Substitutions in a minibinder against RNA signal recognition particle

The target was a protein listed as RNA signal recognition particle, possibly a single domain of it.

Target sequence: MSYVDGFVLAVPTANRDAFKKHAEEAAVVFKECGALKVVECWGDDVPDGKITSFPMAVKLREDETVVFSWVLWPSREVRDAGMQKMMQDPRLQPDKNPMPFDGMRLIFGGFNILVDA

Starting binder sequence: SLEEFRELLRRLQSIQGSVHFWSQYATNRLLYEGGDIRRPDDRRRAEEFVKFMHRMRRRAEEVLRQMREVLRQ

The two are predicted to dock like this:
């Protein structure tokens, strides 16, 4: 039924405003491509961890902040079609909407909702 | 100028990040989730990915051309 894409990013703390602008522009396209909700969260109280953690997962540097994000889709099928549309959208090309963060450390995946309470 | 060259490097980093993201998405579908280019939907998705990669190649080539120009100054 409903489907979620999740993302974890390492964003230079000094780039918070640039990231917000980048994320707002991307969210418009997500929504036009069928997403129901796009949420971008700036790390605040994120434990460093001992065995693993959000910071460890993205190899966070001292001058960076963890961002946790998710996108809600009405179905896996709408999500798959939307992702294909987004890949082709000129507004998301790197010359129009550059990544103000290291994209090589971005992690993401698609998830079925197991519990919706 | 030095700042011109730094900006061109940032553009390359953005292209690299975009390629990394979309390659992981497309690869996961076509290699690990039973994708098969003999099926019309999977063939269309693969063709769209190839088009995306060609666009990124052209963008990177343009950035490199501009970098060579800056270095000749």
């Amino acid at each position: 039924m409903s489907y979620v894409d999740g993302f974890v990013l390492a964003v230079p703390t000094a780039n918070r405003d640039a990231f917000k602008k980048h994320a707002e522009e991307a969210a418009v396209v997500f929504k036009e491509c069928g997403a129901l909700k796009v949420v971008e969260c700036w790390g605040d109280d994120v434990p460093d961890g001992k065995i693993t953690s959000f910071p460890m997962a993205v190899k966070l540097r001292e001058d960076e902040t963890v961002v946790f994000s998710w996108v809600l889709w009405p179905s896996r099928e709408v999500r798959d079609a939307g992702m294909q549309k987004m890949m082709q959208d000129p507004r998301l090309q790197p010359d129009k909407n550059p990544m103000p963060f290291d994209g090589m450390r971005l992690i993401f995946g698609g998830f079925n909702i197991l519990v919706d309470a | 100028s030095l700042e011109e060259f730094r900006e061109l490097l940032r553009r390359l980093q953005s292209i690299q990040g975009s390629v990394h993201f979309w390659s992981q998405y497309a690869t996961n579908r076509l290699l690990y989730e039973g994708g098969d280019i003999r099926r019309p939907d999977d063939r269309r998705r693969a063709e769209e990915f190839v088009k995306f990669m060609h666009r990124m190649r052209r963008r990177a080539e343009e950035v490199l051309r501009q970098m060579r120009e800056v270095l000749r100054q």

All structures and outcomes described here were computed predictions, not laboratory measurements.

Round 1 changed the binder's arginine 59 to glutamine. The arginine, in the second helix, had formed a salt bridge with target Asp95. The variant outperformed the starting design in silico and became the parent sequence, the base for further substitutions. Glutamine still lay against Asp95 and hydrogen bonded to both its side chain and backbone, so a shorter, neutral amide may have fitted this loop better.

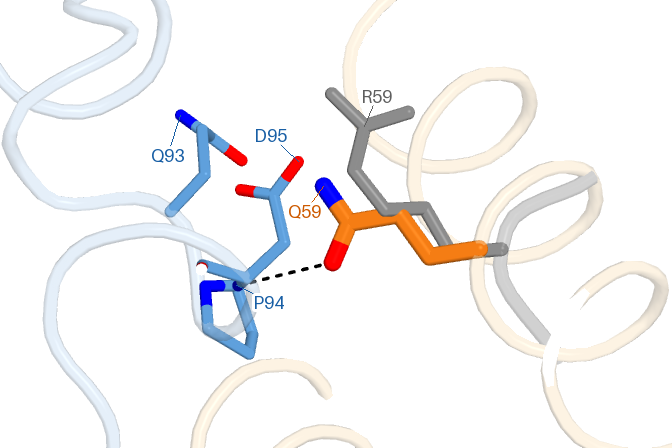
Arginine 59 to glutamine near target Asp95, with the old side chain gray, the new one orange and target residues blue. Dashes in these pictures mark polar contacts in a single prediction; the discussion ignores those that don't recur across predictions.

Round 2 combined tyrosine 25 to valine with lysine 51 to serine. The first-helix tyrosine had touched target Met83 and Phe108 and hydrogen bonded to Gln84, while the lysine only grazed Gln88. Predicted performance was about level, and the parent sequence stayed. Valine kept the Phe108 contact and serine had no stable partner, suggesting that a smaller nonpolar group could serve at position 25.

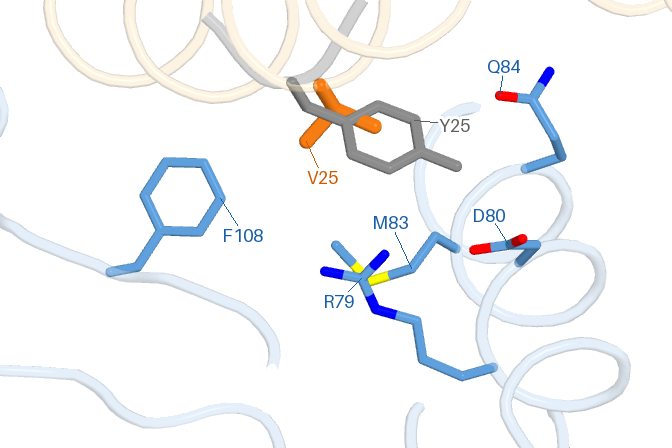
Tyrosine 25 to valine, with target Met83, Gln84 and Phe108.

Round 3 changed histidine 20 to phenylalanine and phenylalanine 21 to tryptophan. The histidine had rested on target Met104, and the original phenylalanine among Phe7, Met83, Leu106 and Phe108. This pair underperformed the parent sequence badly in silico. No reliable binding arrangement emerged, so contacts could not explain the loss or assign it to either substitution.

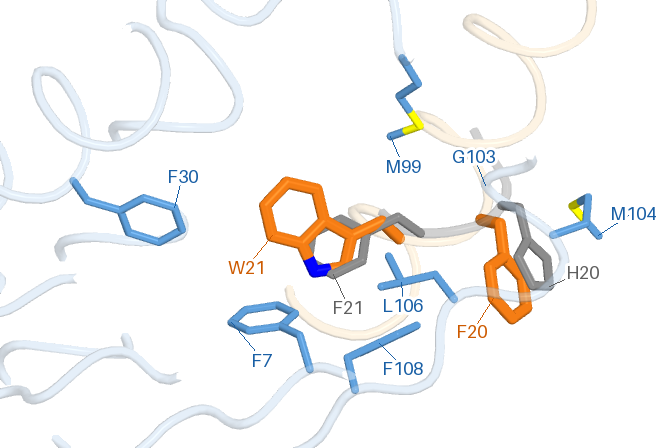
Histidine 20 to phenylalanine and phenylalanine 21 to tryptophan, near target Phe7, Met104 and Phe108.

Round 4 paired glycine 17 to histidine with arginine 45 to phenylalanine. The glycine had scarcely reached target Met99 and Gly103, and the arginine had leaned on Gln84. The design outperformed the parent sequence in silico, and both substitutions were carried forward. Histidine nestled against target Met99, Asp102, Gly103 and Met104, while phenylalanine touched Met87 as well as Gln84. Filling empty space and adding nonpolar contact could each have helped, despite some lost hydrogen bonds elsewhere.

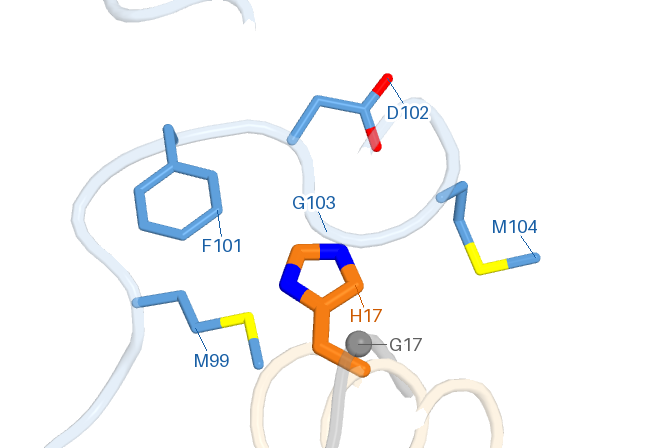
Glycine 17 to histidine, beside target Met99, Asp102, Gly103 and Met104.

In round 5, the substitutions were tyrosine 25 to glutamine and phenylalanine 49 to valine. The tyrosine had covered target Arg79, Met83 and Phe108, and the phenylalanine had met Met87. In silico, the result underperformed by a wide margin. Glutamine retained only Phe108, although valine still reached Met87. Removing both rings probably left too little nonpolar coverage.

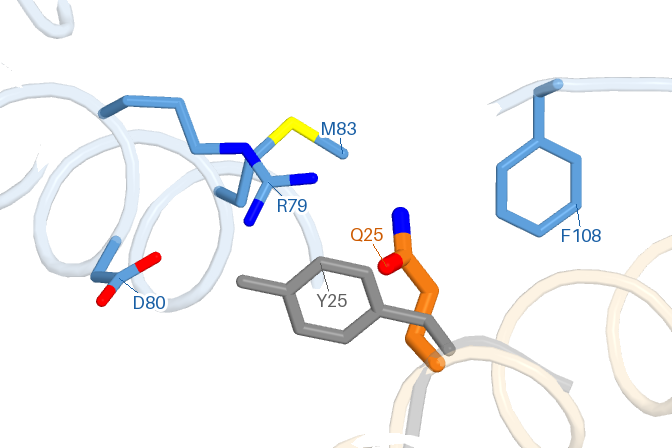
Tyrosine 25 to glutamine, with target Arg79, Met83 and Phe108.

Round 6 changed histidine 20 to alanine and phenylalanine 49 to aspartate, replacing side chains that had touched target Met104 and Met87, respectively. The variant greatly underperformed in silico. Alanine still contacted Met104, but aspartate hardly reached Met87. A charge beside that greasy methionine was a plausible cause, though it was not tested alone.

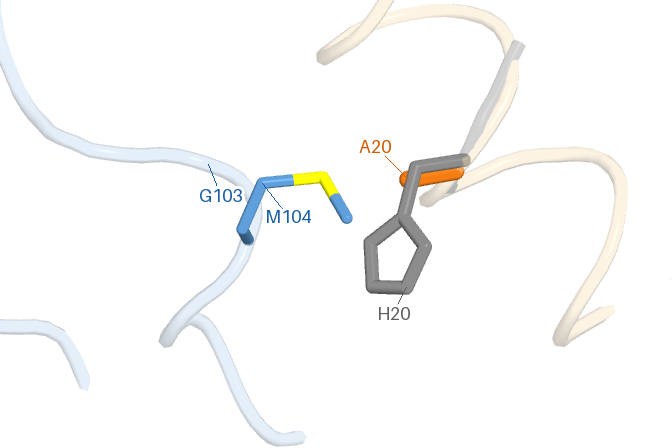
Histidine 20 to alanine, next to target Gly103 and Met104.

Round 7 made a single substitution, tryptophan 22 to alanine. The first-helix tryptophan had spanned target Met83, Met86 and Met87. Without it, the binder underperformed severely in silico. Alanine made no lasting target contact, which suggested that these flexible methionines needed a broad ring to settle against.

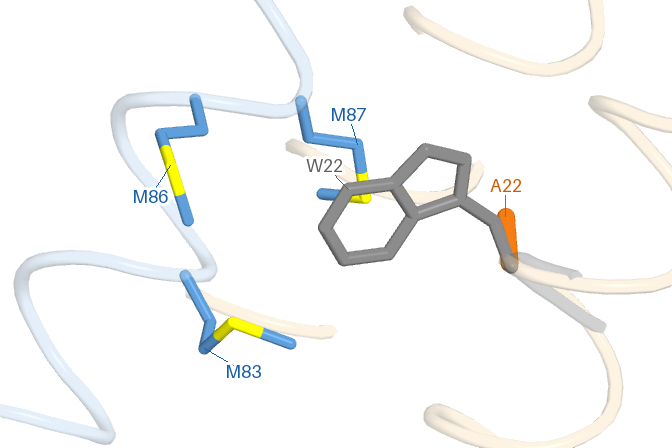
Tryptophan 22 to alanine, facing target Met83, Met86 and Met87.

Round 8 took phenylalanine 21 to tyrosine and phenylalanine 52 to leucine. The former had sat among target Phe7, Met83, Leu106 and Phe108, and the latter against Met87. Together they underperformed the parent sequence heavily in silico. Both new residues kept the same partners, leaving the loss largely unexplained. A buried hydroxyl or a looser leucine fit might have been responsible.

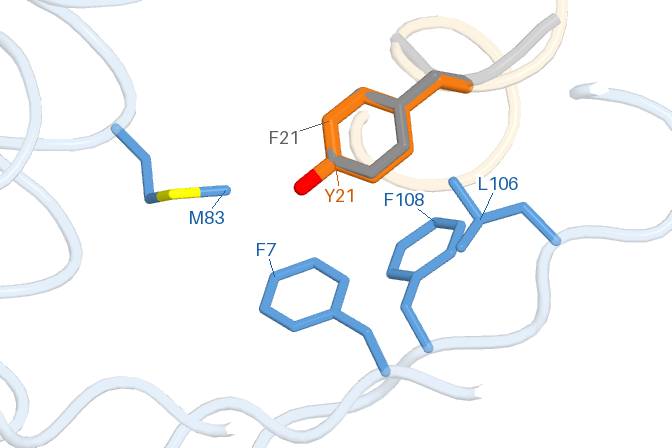
Phenylalanine 21 to tyrosine, among target Phe7, Met83, Leu106 and Phe108.

Round 9 altered neighbors in the second helix, arginine 44 to methionine and phenylalanine 45 to aspartate. The arginine had brushed target Gln84, and the phenylalanine had lain across Gln84 and Met87. The design underperformed sharply in silico. Methionine found no steady partner, aspartate hydrogen bonded to Gln84, and binder positions 45 and 49 both lost Met87. The new polar bond apparently could not replace that packing.

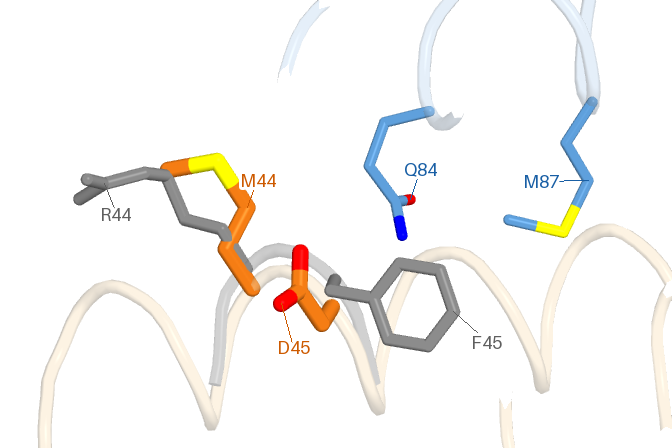
Arginine 44 to methionine and phenylalanine 45 to aspartate, by target Gln84 and Met87.

Round 10 joined serine 18 to valine with tryptophan 22 to isoleucine. The serine had touched target Pro94, and the tryptophan the methionine cluster. In silico, this combination underperformed by a long way. Valine added target Leu92, but isoleucine held only Met87, and uncovering Met83 and Met86 likely outweighed any gain.

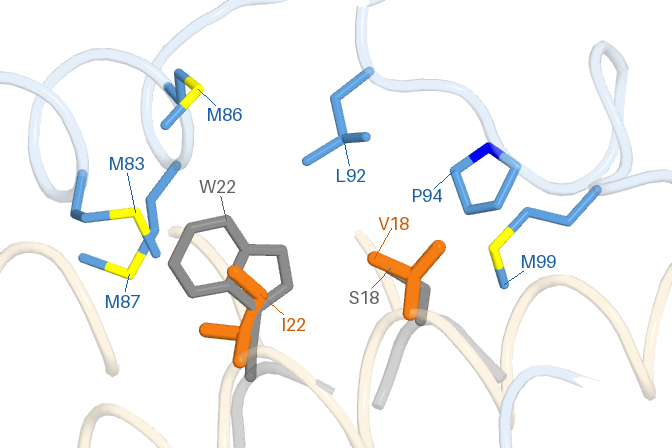
Serine 18 to valine and tryptophan 22 to isoleucine, near target Met83, Met86, Met87, Leu92 and Pro94.

Round 11 changed only tyrosine 25 to asparagine, replacing the ring that lay on target Arg79, Met83 and Phe108. The variant strongly underperformed in silico. Asparagine merely skimmed Met83 and Phe108. Since valine had been tolerated in an earlier parent sequence, polarity seemed a likelier problem than size alone.

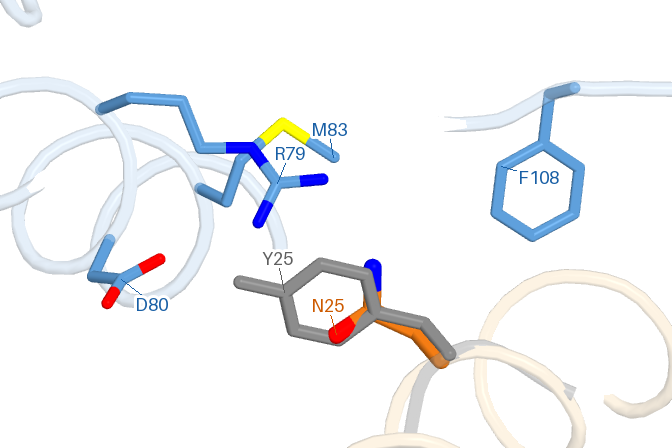
Tyrosine 25 to asparagine, with target Arg79, Met83 and Phe108.

Round 12 tried lysine 51 to leucine, at a second-helix site in faint contact with target Gln88. It roughly matched the parent sequence in silico and was not kept. Leucine was just as loosely engaged, consistent with a position at the rim of the interface.

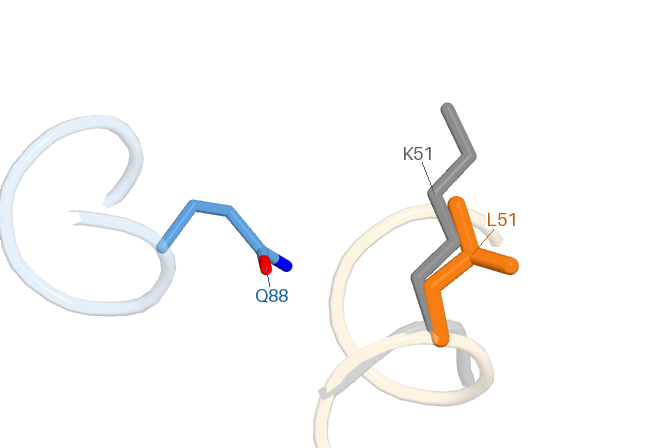
Lysine 51 to leucine, near target Gln88.

Round 13 combined tryptophan 22 to phenylalanine with glutamine 59 to serine. The tryptophan had covered the target's methionine cluster, and the glutamine had rested on Asp95. The pair underperformed steeply in silico. Phenylalanine reached only Met87, and serine lost steady contact with the target. A smaller aromatic ring seemed insufficient, although the serine may have shared the blame.

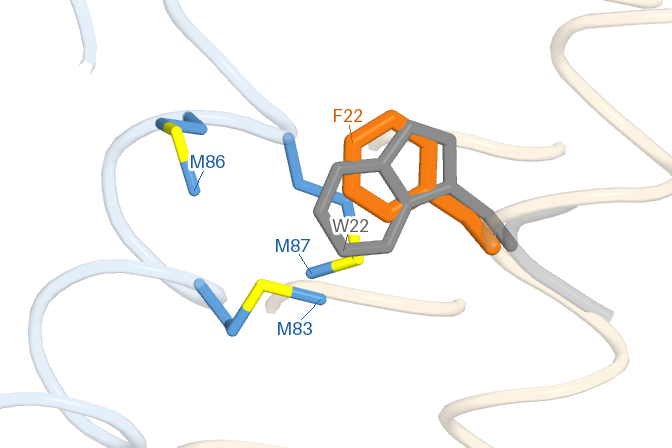
Tryptophan 22 to phenylalanine, facing target Met83, Met86 and Met87.

Round 14 changed serine 14 to glutamine and arginine 44 to lysine. The serine had touched target Pro98 and hydrogen bonded to the Pro94 backbone, while the arginine grazed Gln84. The computed outcome was essentially a tie, so the parent sequence remained. Glutamine contacted Pro98 and Met99 and bonded to the Met99 backbone instead, perhaps an even trade, and lysine stayed peripheral.

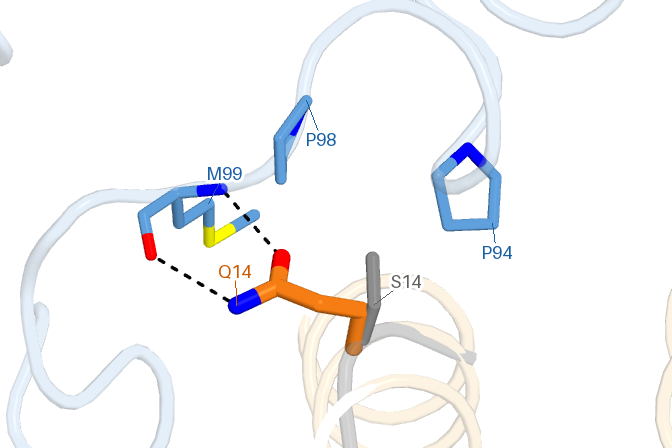
Serine 14 to glutamine, alongside target Pro94, Pro98 and Met99.

Round 15 paired tryptophan 22 to isoleucine with arginine 55 to threonine. The tryptophan had bridged the target's methionines, and the arginine had hydrogen bonded to Gln88 and Gln93. This design greatly underperformed in silico. Isoleucine again kept only Met87, and threonine scarcely reached Gln93, so lost packing and lost hydrogen bonds could both have contributed.

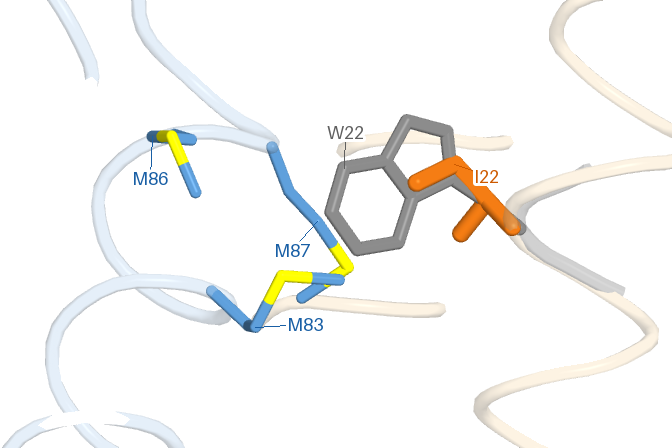
Tryptophan 22 to isoleucine, facing target Met83, Met86 and Met87.

Round 16 changed arginine 44 to serine and glutamate 48 to aspartate. The arginine had lightly touched target Gln84, while the glutamate had rested on Gln84 and hydrogen bonded to Gln88. The variant outperformed the parent sequence in silico and replaced it. Both new residues hydrogen bonded to Gln84, and aspartate lay against both glutamines, keeping a backbone hydrogen bond with Gln88. Shorter polar side chains may have suited the spacing here, though neither was tested separately.

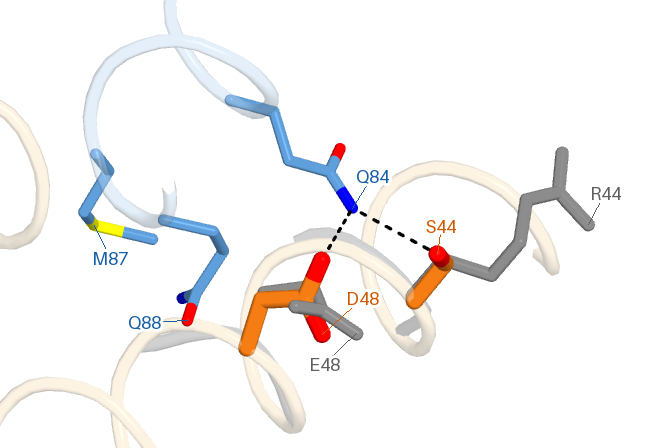
Arginine 44 to serine and glutamate 48 to aspartate, by target Gln84 and Gln88.

That design was the best overall. Carrying His17, Ser44, Phe45, Asp48 and Gln59, it far outperformed the starting binder in silico and had a confidently predicted interface.

Best binder sequence: SLEEFRELLRRLQSIQHSVHFWSQYATNRLLYEGGDIRRPDDRSFAEDFVKFMHRMRRQAEEVLRQMREVLRQ

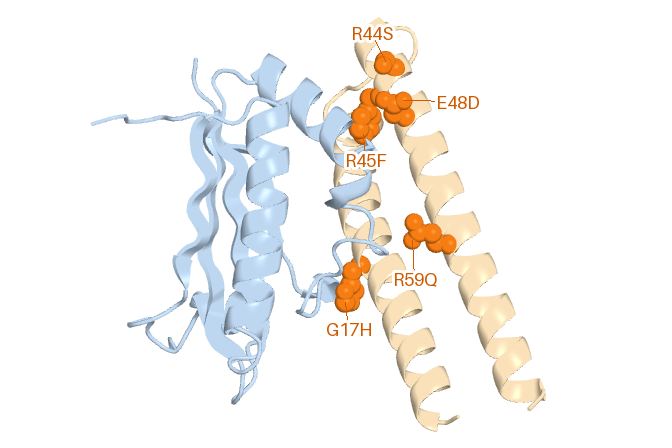
The whole complex, with the target pale blue, the binder pale orange and side chains that differ from the start as orange spheres.

Against this target, the predictions favored an aromatic core with polar edges. On the binder's first helix, that meant Trp22 across target Met83, Met86 and Met87, Phe21 in the nonpolar patch around target Phe7 and Phe108, and tyrosine or a nonpolar alternative such as valine at position 25. On the second helix, binder Phe45, Phe49 and Phe52 surrounded target Met87, although evidence for each came only from paired substitutions.

Around that core, the favored binder placed His17 against target Met99 and Gly103, short hydrogen bonding residues at 44 and 48 beside target Gln84, Arg55 within reach of target Gln88, and Gln59 on target Asp95. Binder positions 14 and 51 tolerated the changes tried. The predictions argued against shrinking Trp22 or putting a small polar residue at 25 and, less directly, against enlarging Phe21 or placing aspartate at 45 or 49, next to the target's methionines.